Interviewer: The binder covers a patch of loops, strands and a short helix on a YopX protein domain-containing protein from Segatella copri.

The target sequence: MKSSILIKYIDNMKIENIKFKAKRLDNQEWVEGNLRTSKSGNAMIIPIEYSGAYPVEPSTVCQFTGLKDCENQDIYEGDILAEKEHPEFEVGYIDCTFAAAYVGDDRFIFNLLALSEACKVCGNKFDKEK

The starting 92-residue minibinder: NSSSSSSSSLSKEERKFLDMLKIEIDRYLPKKGYSKDQRGDLVEEIIDLLQNDPHFSFLFRILFKEAKSGGESEEELDKIAEKVVEYSEKNQ

Predicted complex (target, then binder):
């Protein structure tokens, strides 16, 4: 029988899952990559495949959850998950873990892995703002 | 239609989970203030919704997957029953 301690160790964060997305200041489009912050509160995203950096709106910084949706799209913090006409879920970082709740109703927290297998990303909470 | 293209459509594991969930919902309802007289009808209504209503059946599938990954302890089933009852109350 395998030790549960070994299973918990295997769940440690992996560096390839440490990435972010945010809205570029210059065109309000999403950019993904490494996050760099400054003491002044400015933020930049450095795409893995580029040598440059994009200034981004700090309030829109969303962390990659490590999970992909049912169509193999990366799921980020703040993403909206949908399945047909069922009420949508918002992904969040809750109690030190990524999880989801119905949009506008945070009374109940749902397992993100279960949702990722059945839902697709249909947007992000910051898309509904200017 | 093929015989019982299974209007239940539930796997044996899903049926077992639904049966266990029914017990936990019945144990939870008094905590919400439902009387003994109200409880029987409400439990059957929720179970019917979980099987036949598109929104409740989707919720059931998500909770079943959650239970499979986290186990089916009484504590975990109680939390799941809470989610179902509270969803039902909001979406009545």
């Amino acid at each position: 029988m395998k030790s549960s301690i070994l299973i918990k160790y295997i769940d440690n964060m992996k560096i390839e899952n440490i990435k972010f997305k945010a809205k570029r200041l210059d065109n309000q489009e999403w950019v993904e990559g490494n996050l760099r912050t400054s003491k002044s509160g400015n933020a930049m995203i450095i795409p893995i495949e580029y040598s440059g950096a994009y200034p981004v709106e700090p309030s829109t910084v969303c962390q990659f959850t490590g999970l992909k949706d049912c169509e193999n799209q990366d799921i980020y913090e703040g993403d909206i998950l949908a399945e047909k006409e069922h009420p949508e879920f918002e992904v969040g970082y809750i109690d030190c873990t990524f999880a989801a709740a119905y949009v506008g109703d945070d009374r109940f927290i749902f397992n993100l892995l279960a949702l990722s297998e059945a839902c697709k990303v249909c947007g992000n909470k910051f898309d509904k703002e200017k | 239609n093929s015989s019982s293209s299974s209007s239940s459509s539930l796997s044996k594991e899903e049926r077992k989970f639904l049966d266990m969930l029914k017990i936990e919902i019945d144990r939870y309802l008094p905590k919400k203030g439902y009387s003994k007289d109200q409880r029987g009808d409400l439990v059957e209504e929720i179970i019917d919704l979980l099987q036949n209503d598109p929104h409740f059946s989707f919720l059931f599938r998500i909770l079943f997957k959650e239970a499979k990954s986290g186990g089916e302890s009484e504590e975990e089933l109680d939390k799941i029953a809470e989610k179902v009852v509270e969803y039902s109350e909001k979406n009545q």

What does that surface offer?

Designer: The target presents aromatic F89, Y102, F108 and F110, nonpolar L113, A114, L115 and A118, and polar groups including H86, D105 and R107. The binder meets them mainly with helices 3 and 4. All structures and binding outcomes here are computed by a prediction model, not measured. Each trial alters the baseline, the best design so far.

Interviewer: Take F58→M in binder helix 3: good idea or bad idea for binding?

Designer: Bad idea; predicted binding drops sharply. F58 lies against target E83, H86, F89, A118 and C119, while the methionine variant finds no reliable placement. A flexible chain probably cannot replace the broad ring.

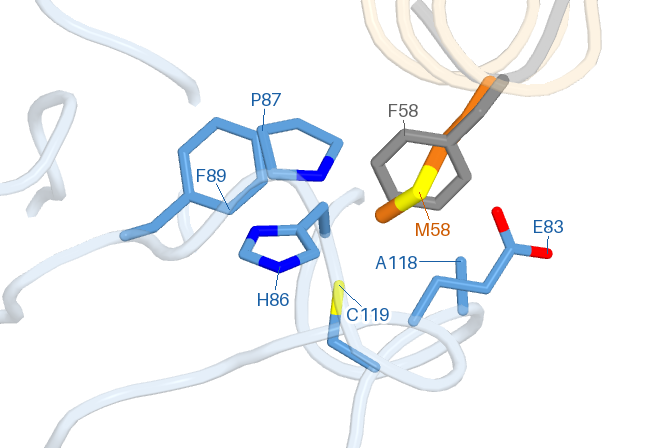
F58→M near target H86, F89 and A118, with the old side chain gray, the new one orange and target residues blue. In every panel, a dashed line is a polar contact in that particular model; the description keeps to bonds found in a majority of the models.

Interviewer: I claim E66→L, in the same helix, makes a better binder. Agree?

Designer: Disagree; it is predicted to bind far worse. E66 touches target N111, and leucine leaves the binding arrangement uncertain. That polar neighbour may need a partner that can hydrogen-bond.

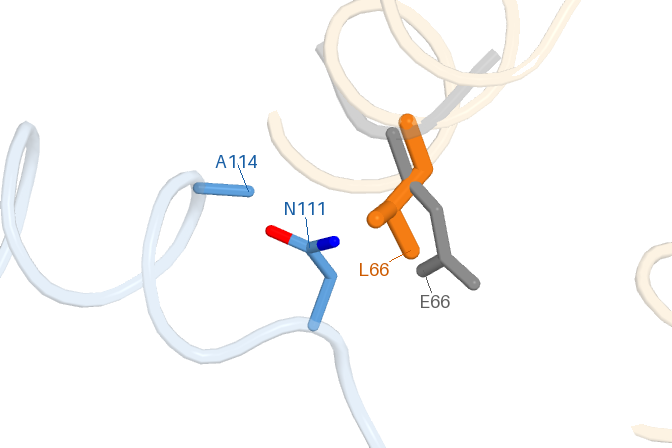
E66→L, laid onto the earlier pose, near target N111 and A114.

Interviewer: How does I62→E affect the favourability of binding?

Designer: It falls steeply in the prediction. I62, in helix 3, nestles against target A114 and L115; with glutamate, no convincing complex emerges. Burying a charge against nonpolar side chains is likely costly.

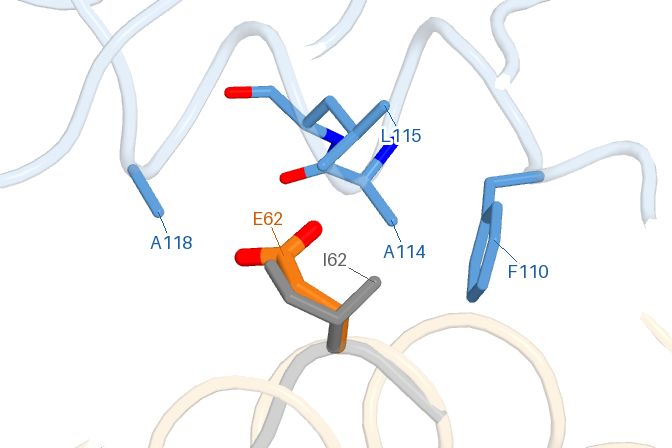
I62→E, laid onto the earlier pose, near target A114 and L115.

Interviewer: Would Y87→L, in helix 4, give a stronger or weaker candidate?

Designer: Much stronger, the model suggests, and it becomes the baseline. Tyrosine contacts target H86 and Y102; leucine keeps Y102 and trades H86 for F108. A smaller nonpolar group may fit better between those rings, even though binder E86 loses its salt bridge to target R107.

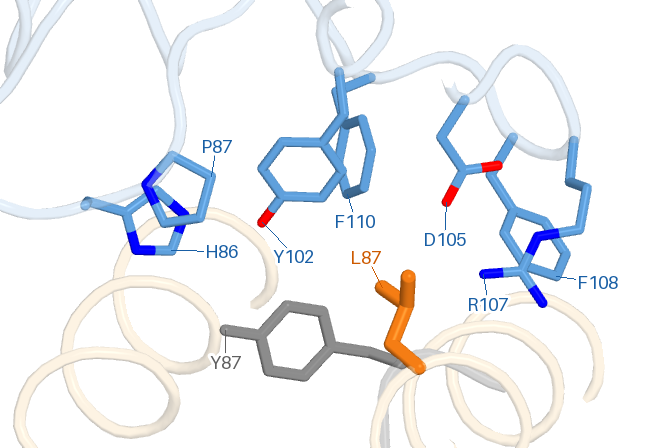
Y87→L near target H86, Y102 and F108.

Interviewer: Where does K90→W stand against that baseline?

Designer: Far behind in predicted binding. K90, in a binder loop, forms a salt bridge with target D105, though close to the like charge of R107. Tryptophan touches and hydrogen-bonds to D105 but cannot pair charges. Binder E82 and K83 also lose target F108, and these losses may outweigh new contacts along helix 3.

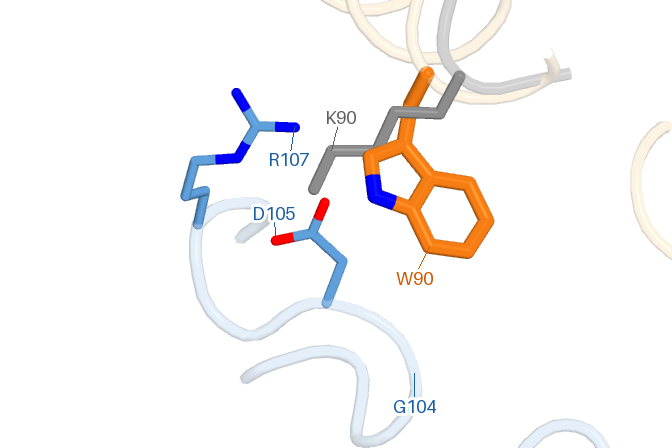
K90→W near target D105 and R107, with the old binder laid onto the new pose.

Interviewer: Is R61→K, in helix 3, a good idea?

Designer: Neither good nor bad; predicted binding holds steady, so R61 stays. Both residues are positive and neither touches the target consistently. Binder F58 gains contact with target C119, to no evident benefit.

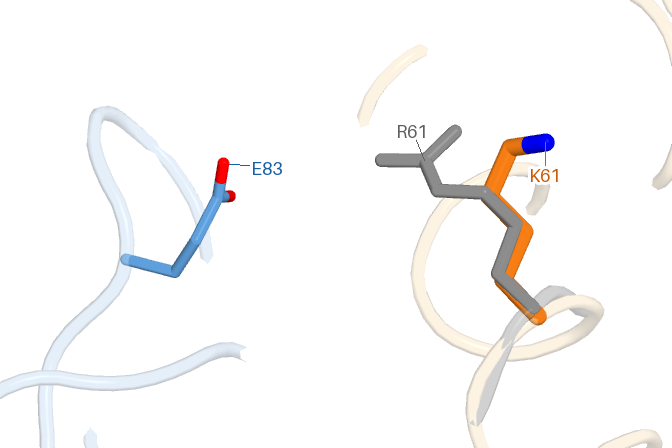
R61→K near target E83.

Interviewer: Suppose I say H55→Y improves binding.

Designer: I disagree; the prediction is about equal, and H55 stays. This helix 3 histidine touches target E85, H86 and P87, with a backbone hydrogen bond to H86. Tyrosine gives up E85 and that bond but touches and hydrogen-bonds to target Y102, apparently an even trade.

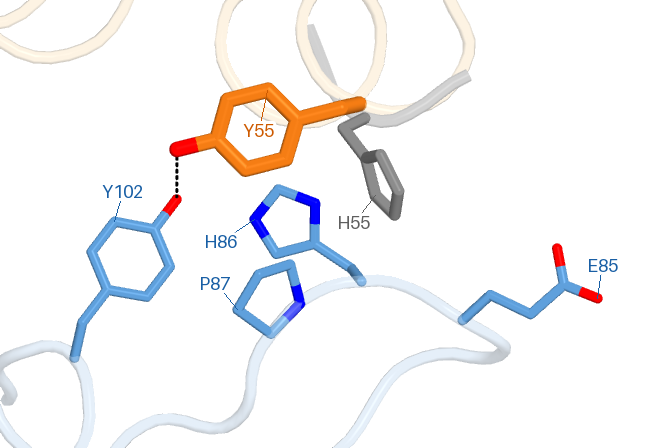
H55→Y near target E85, H86, P87 and Y102.

Interviewer: What does E66→T do to the thermodynamics of binding?

Designer: They become far less favourable in the model. Threonine keeps target N111, bonds to its backbone and adds F108 and F110. But the binder shifts: its H55 loses contact with target H86, and its E82 and K83 lose F108. Since leucine also fares badly, glutamate's reach or charge may matter more than polarity alone.

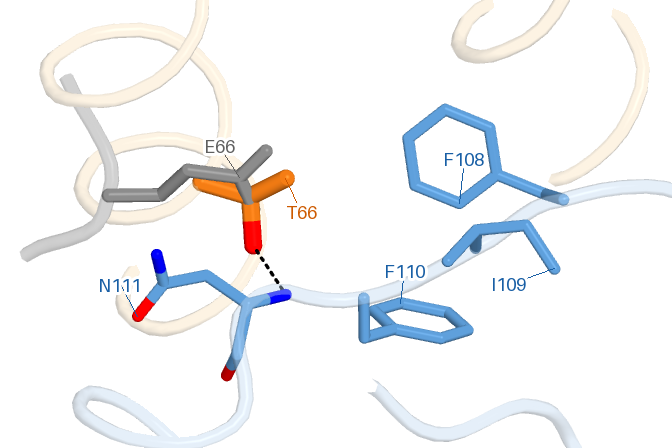
E66→T near target F108, F110 and N111.

Interviewer: Is F58→L a stronger candidate or a weaker one?

Designer: Weaker, as predicted. Leucine keeps target H86 and F89 and picks up C119, but loses E83 and A118, while binder H55 stops resting against H86. Together with methionine, this suggests the site wants a ring's breadth as well as hydrophobicity.

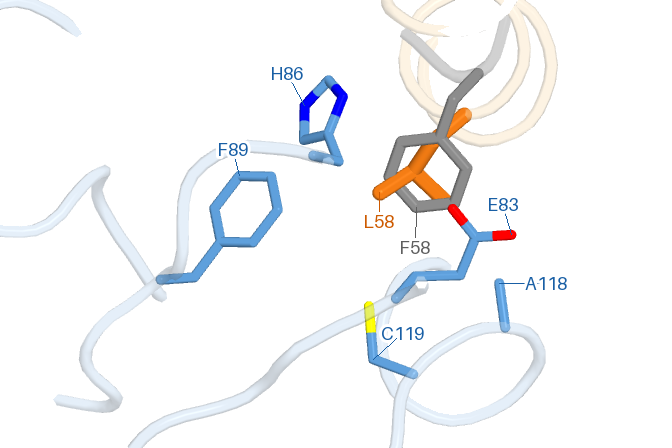
F58→L near target E83, H86, F89, A118 and C119.

Interviewer: Where does H55→R place?

Designer: Behind the baseline in computed binding. Arginine retains the backbone hydrogen bond to target H86 but none of histidine's close contact with E85, H86 and P87. Its long, charged chain may sit poorly on this loop.

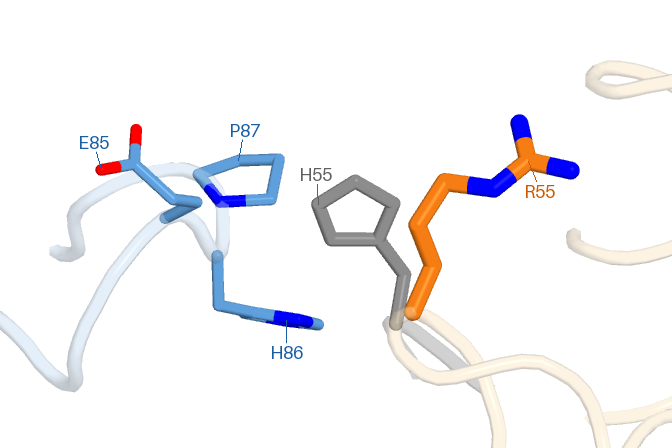
H55→R near target E85, H86 and P87.

Interviewer: And I62→R: good or bad for binding?

Designer: Bad, with a large predicted drop. Where isoleucine meets target A114 and L115, arginine leaves the model unable to settle on a complex. Both charges fare badly, so this spot appears to need a nonpolar residue.

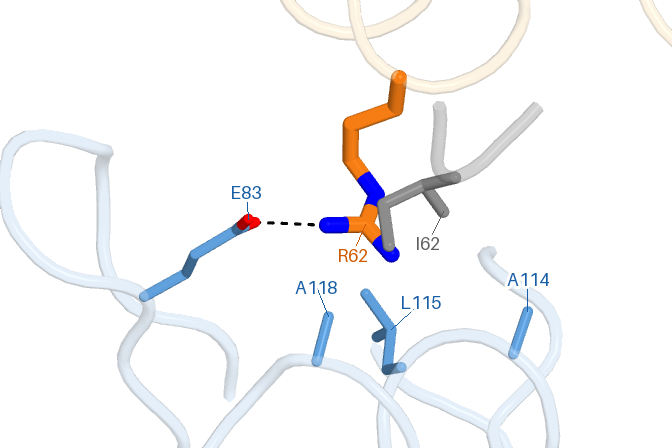
I62→R near target A114, L115 and A118.

Interviewer: My claim is that S69→I beats the baseline.

Designer: Agreed, it is predicted to bind better, and it becomes the baseline. Serine, in helix 3, only grazes target N111; isoleucine reaches L113, plausibly extending the hydrophobic interface. Binder E66 also gains target F110 and a hydrogen bond to the N111 backbone, and binder F58 gains C119.

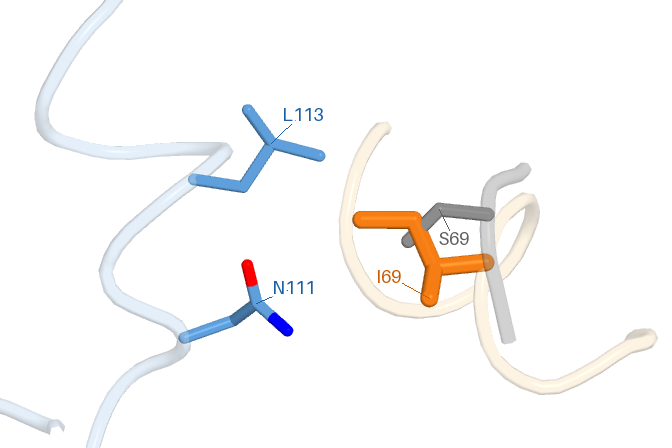
S69→I near target N111 and L113.

Interviewer: Does H55→S change how favourable binding is?

Designer: Not appreciably in the prediction, so H55 stays. Serine no longer rests against target E85 and H86, but keeps the backbone bond to H86 and adds another hydrogen bond to it. That may supply the compensation arginine lacks.

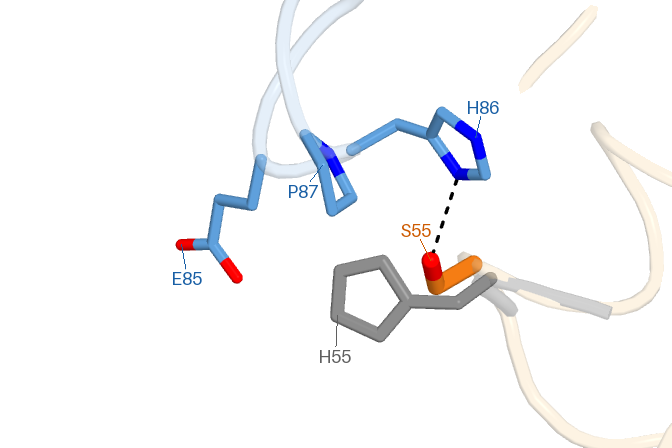
H55→S near target E85, H86 and P87.

Interviewer: Stronger or weaker with E86→L, in binder helix 4?

Designer: Neither; it is modelled as equivalent and is not kept. Both side chains lie against target F108, a contact that apparently needs no charge. Elsewhere, binder K90 gains F108 as binder E82 loses it, and contacts around target H86 reshuffle.

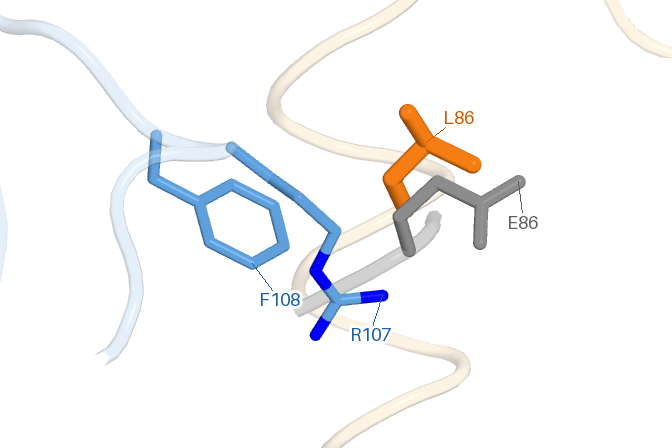
E86→L near target R107 and F108.

Interviewer: Where does P54→D stand?

Designer: Behind the baseline, by prediction. Neither residue at this helix 3 position contacts the target steadily, so the cause is unclear. Neighbouring H55 loses target E85 and its backbone bond to H86, despite gains further along the helix. Proline may help position that stretch.

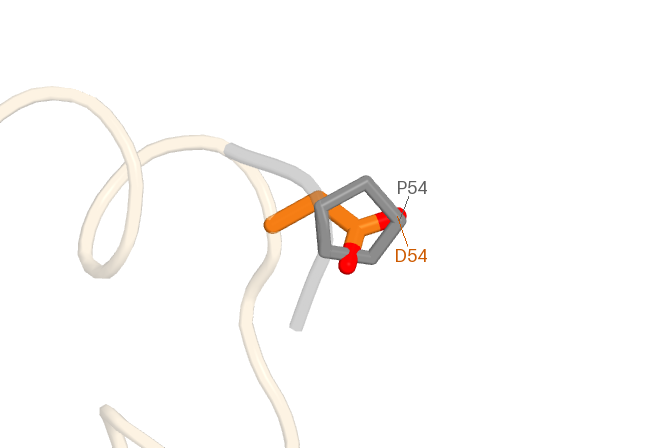
P54→D, with no target residue close enough to draw.

Interviewer: Is I47→V, in helix 2, a good idea or a bad one?

Designer: Neither, really; expected binding is about the same, and I47 stays. Neither side chain has a lasting target contact. Binder H55 exchanges contact with target E85 for a hydrogen bond to H86.

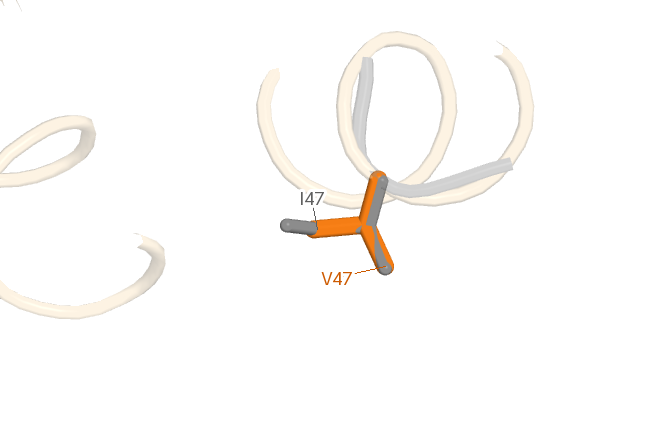
I47→V, with no target residue near enough to show.

Interviewer: Which design comes out best?

Designer: The one carrying substitutions Y87→L and S69→I. Its predicted binding is far better than the start's, with a confidently modelled interface.

Its sequence: NSSSSSSSSLSKEERKFLDMLKIEIDRYLPKKGYSKDQRGDLVEEIIDLLQNDPHFSFLFRILFKEAKIGGESEEELDKIAEKVVELSEKNQ

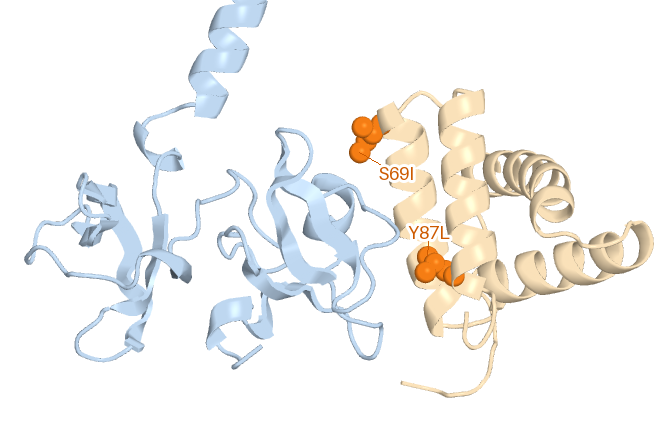
The final complex, with the target pale blue, the binder pale orange and side chains that differ from the start as orange spheres.

Interviewer: So what does this target want from a binder?

Designer: The predictions favor a nonpolar core: aromatic F58 against target H86 and F89, I62 against A114 and L115, I69 against L113, and compact L87 against Y102 and F108. Binder L59, L63 and K83, all untested, cover target F110. Among polar residues, they favor glutamate at binder 66 beside target N111, and lysine over tryptophan at 90. Binder 55 accepts histidine, tyrosine or serine, while 47, 61 and 86 tolerate the changes tried. Avoid charge at 62, methionine or leucine at 58, leucine or threonine at 66, arginine at 55 and aspartate at 54.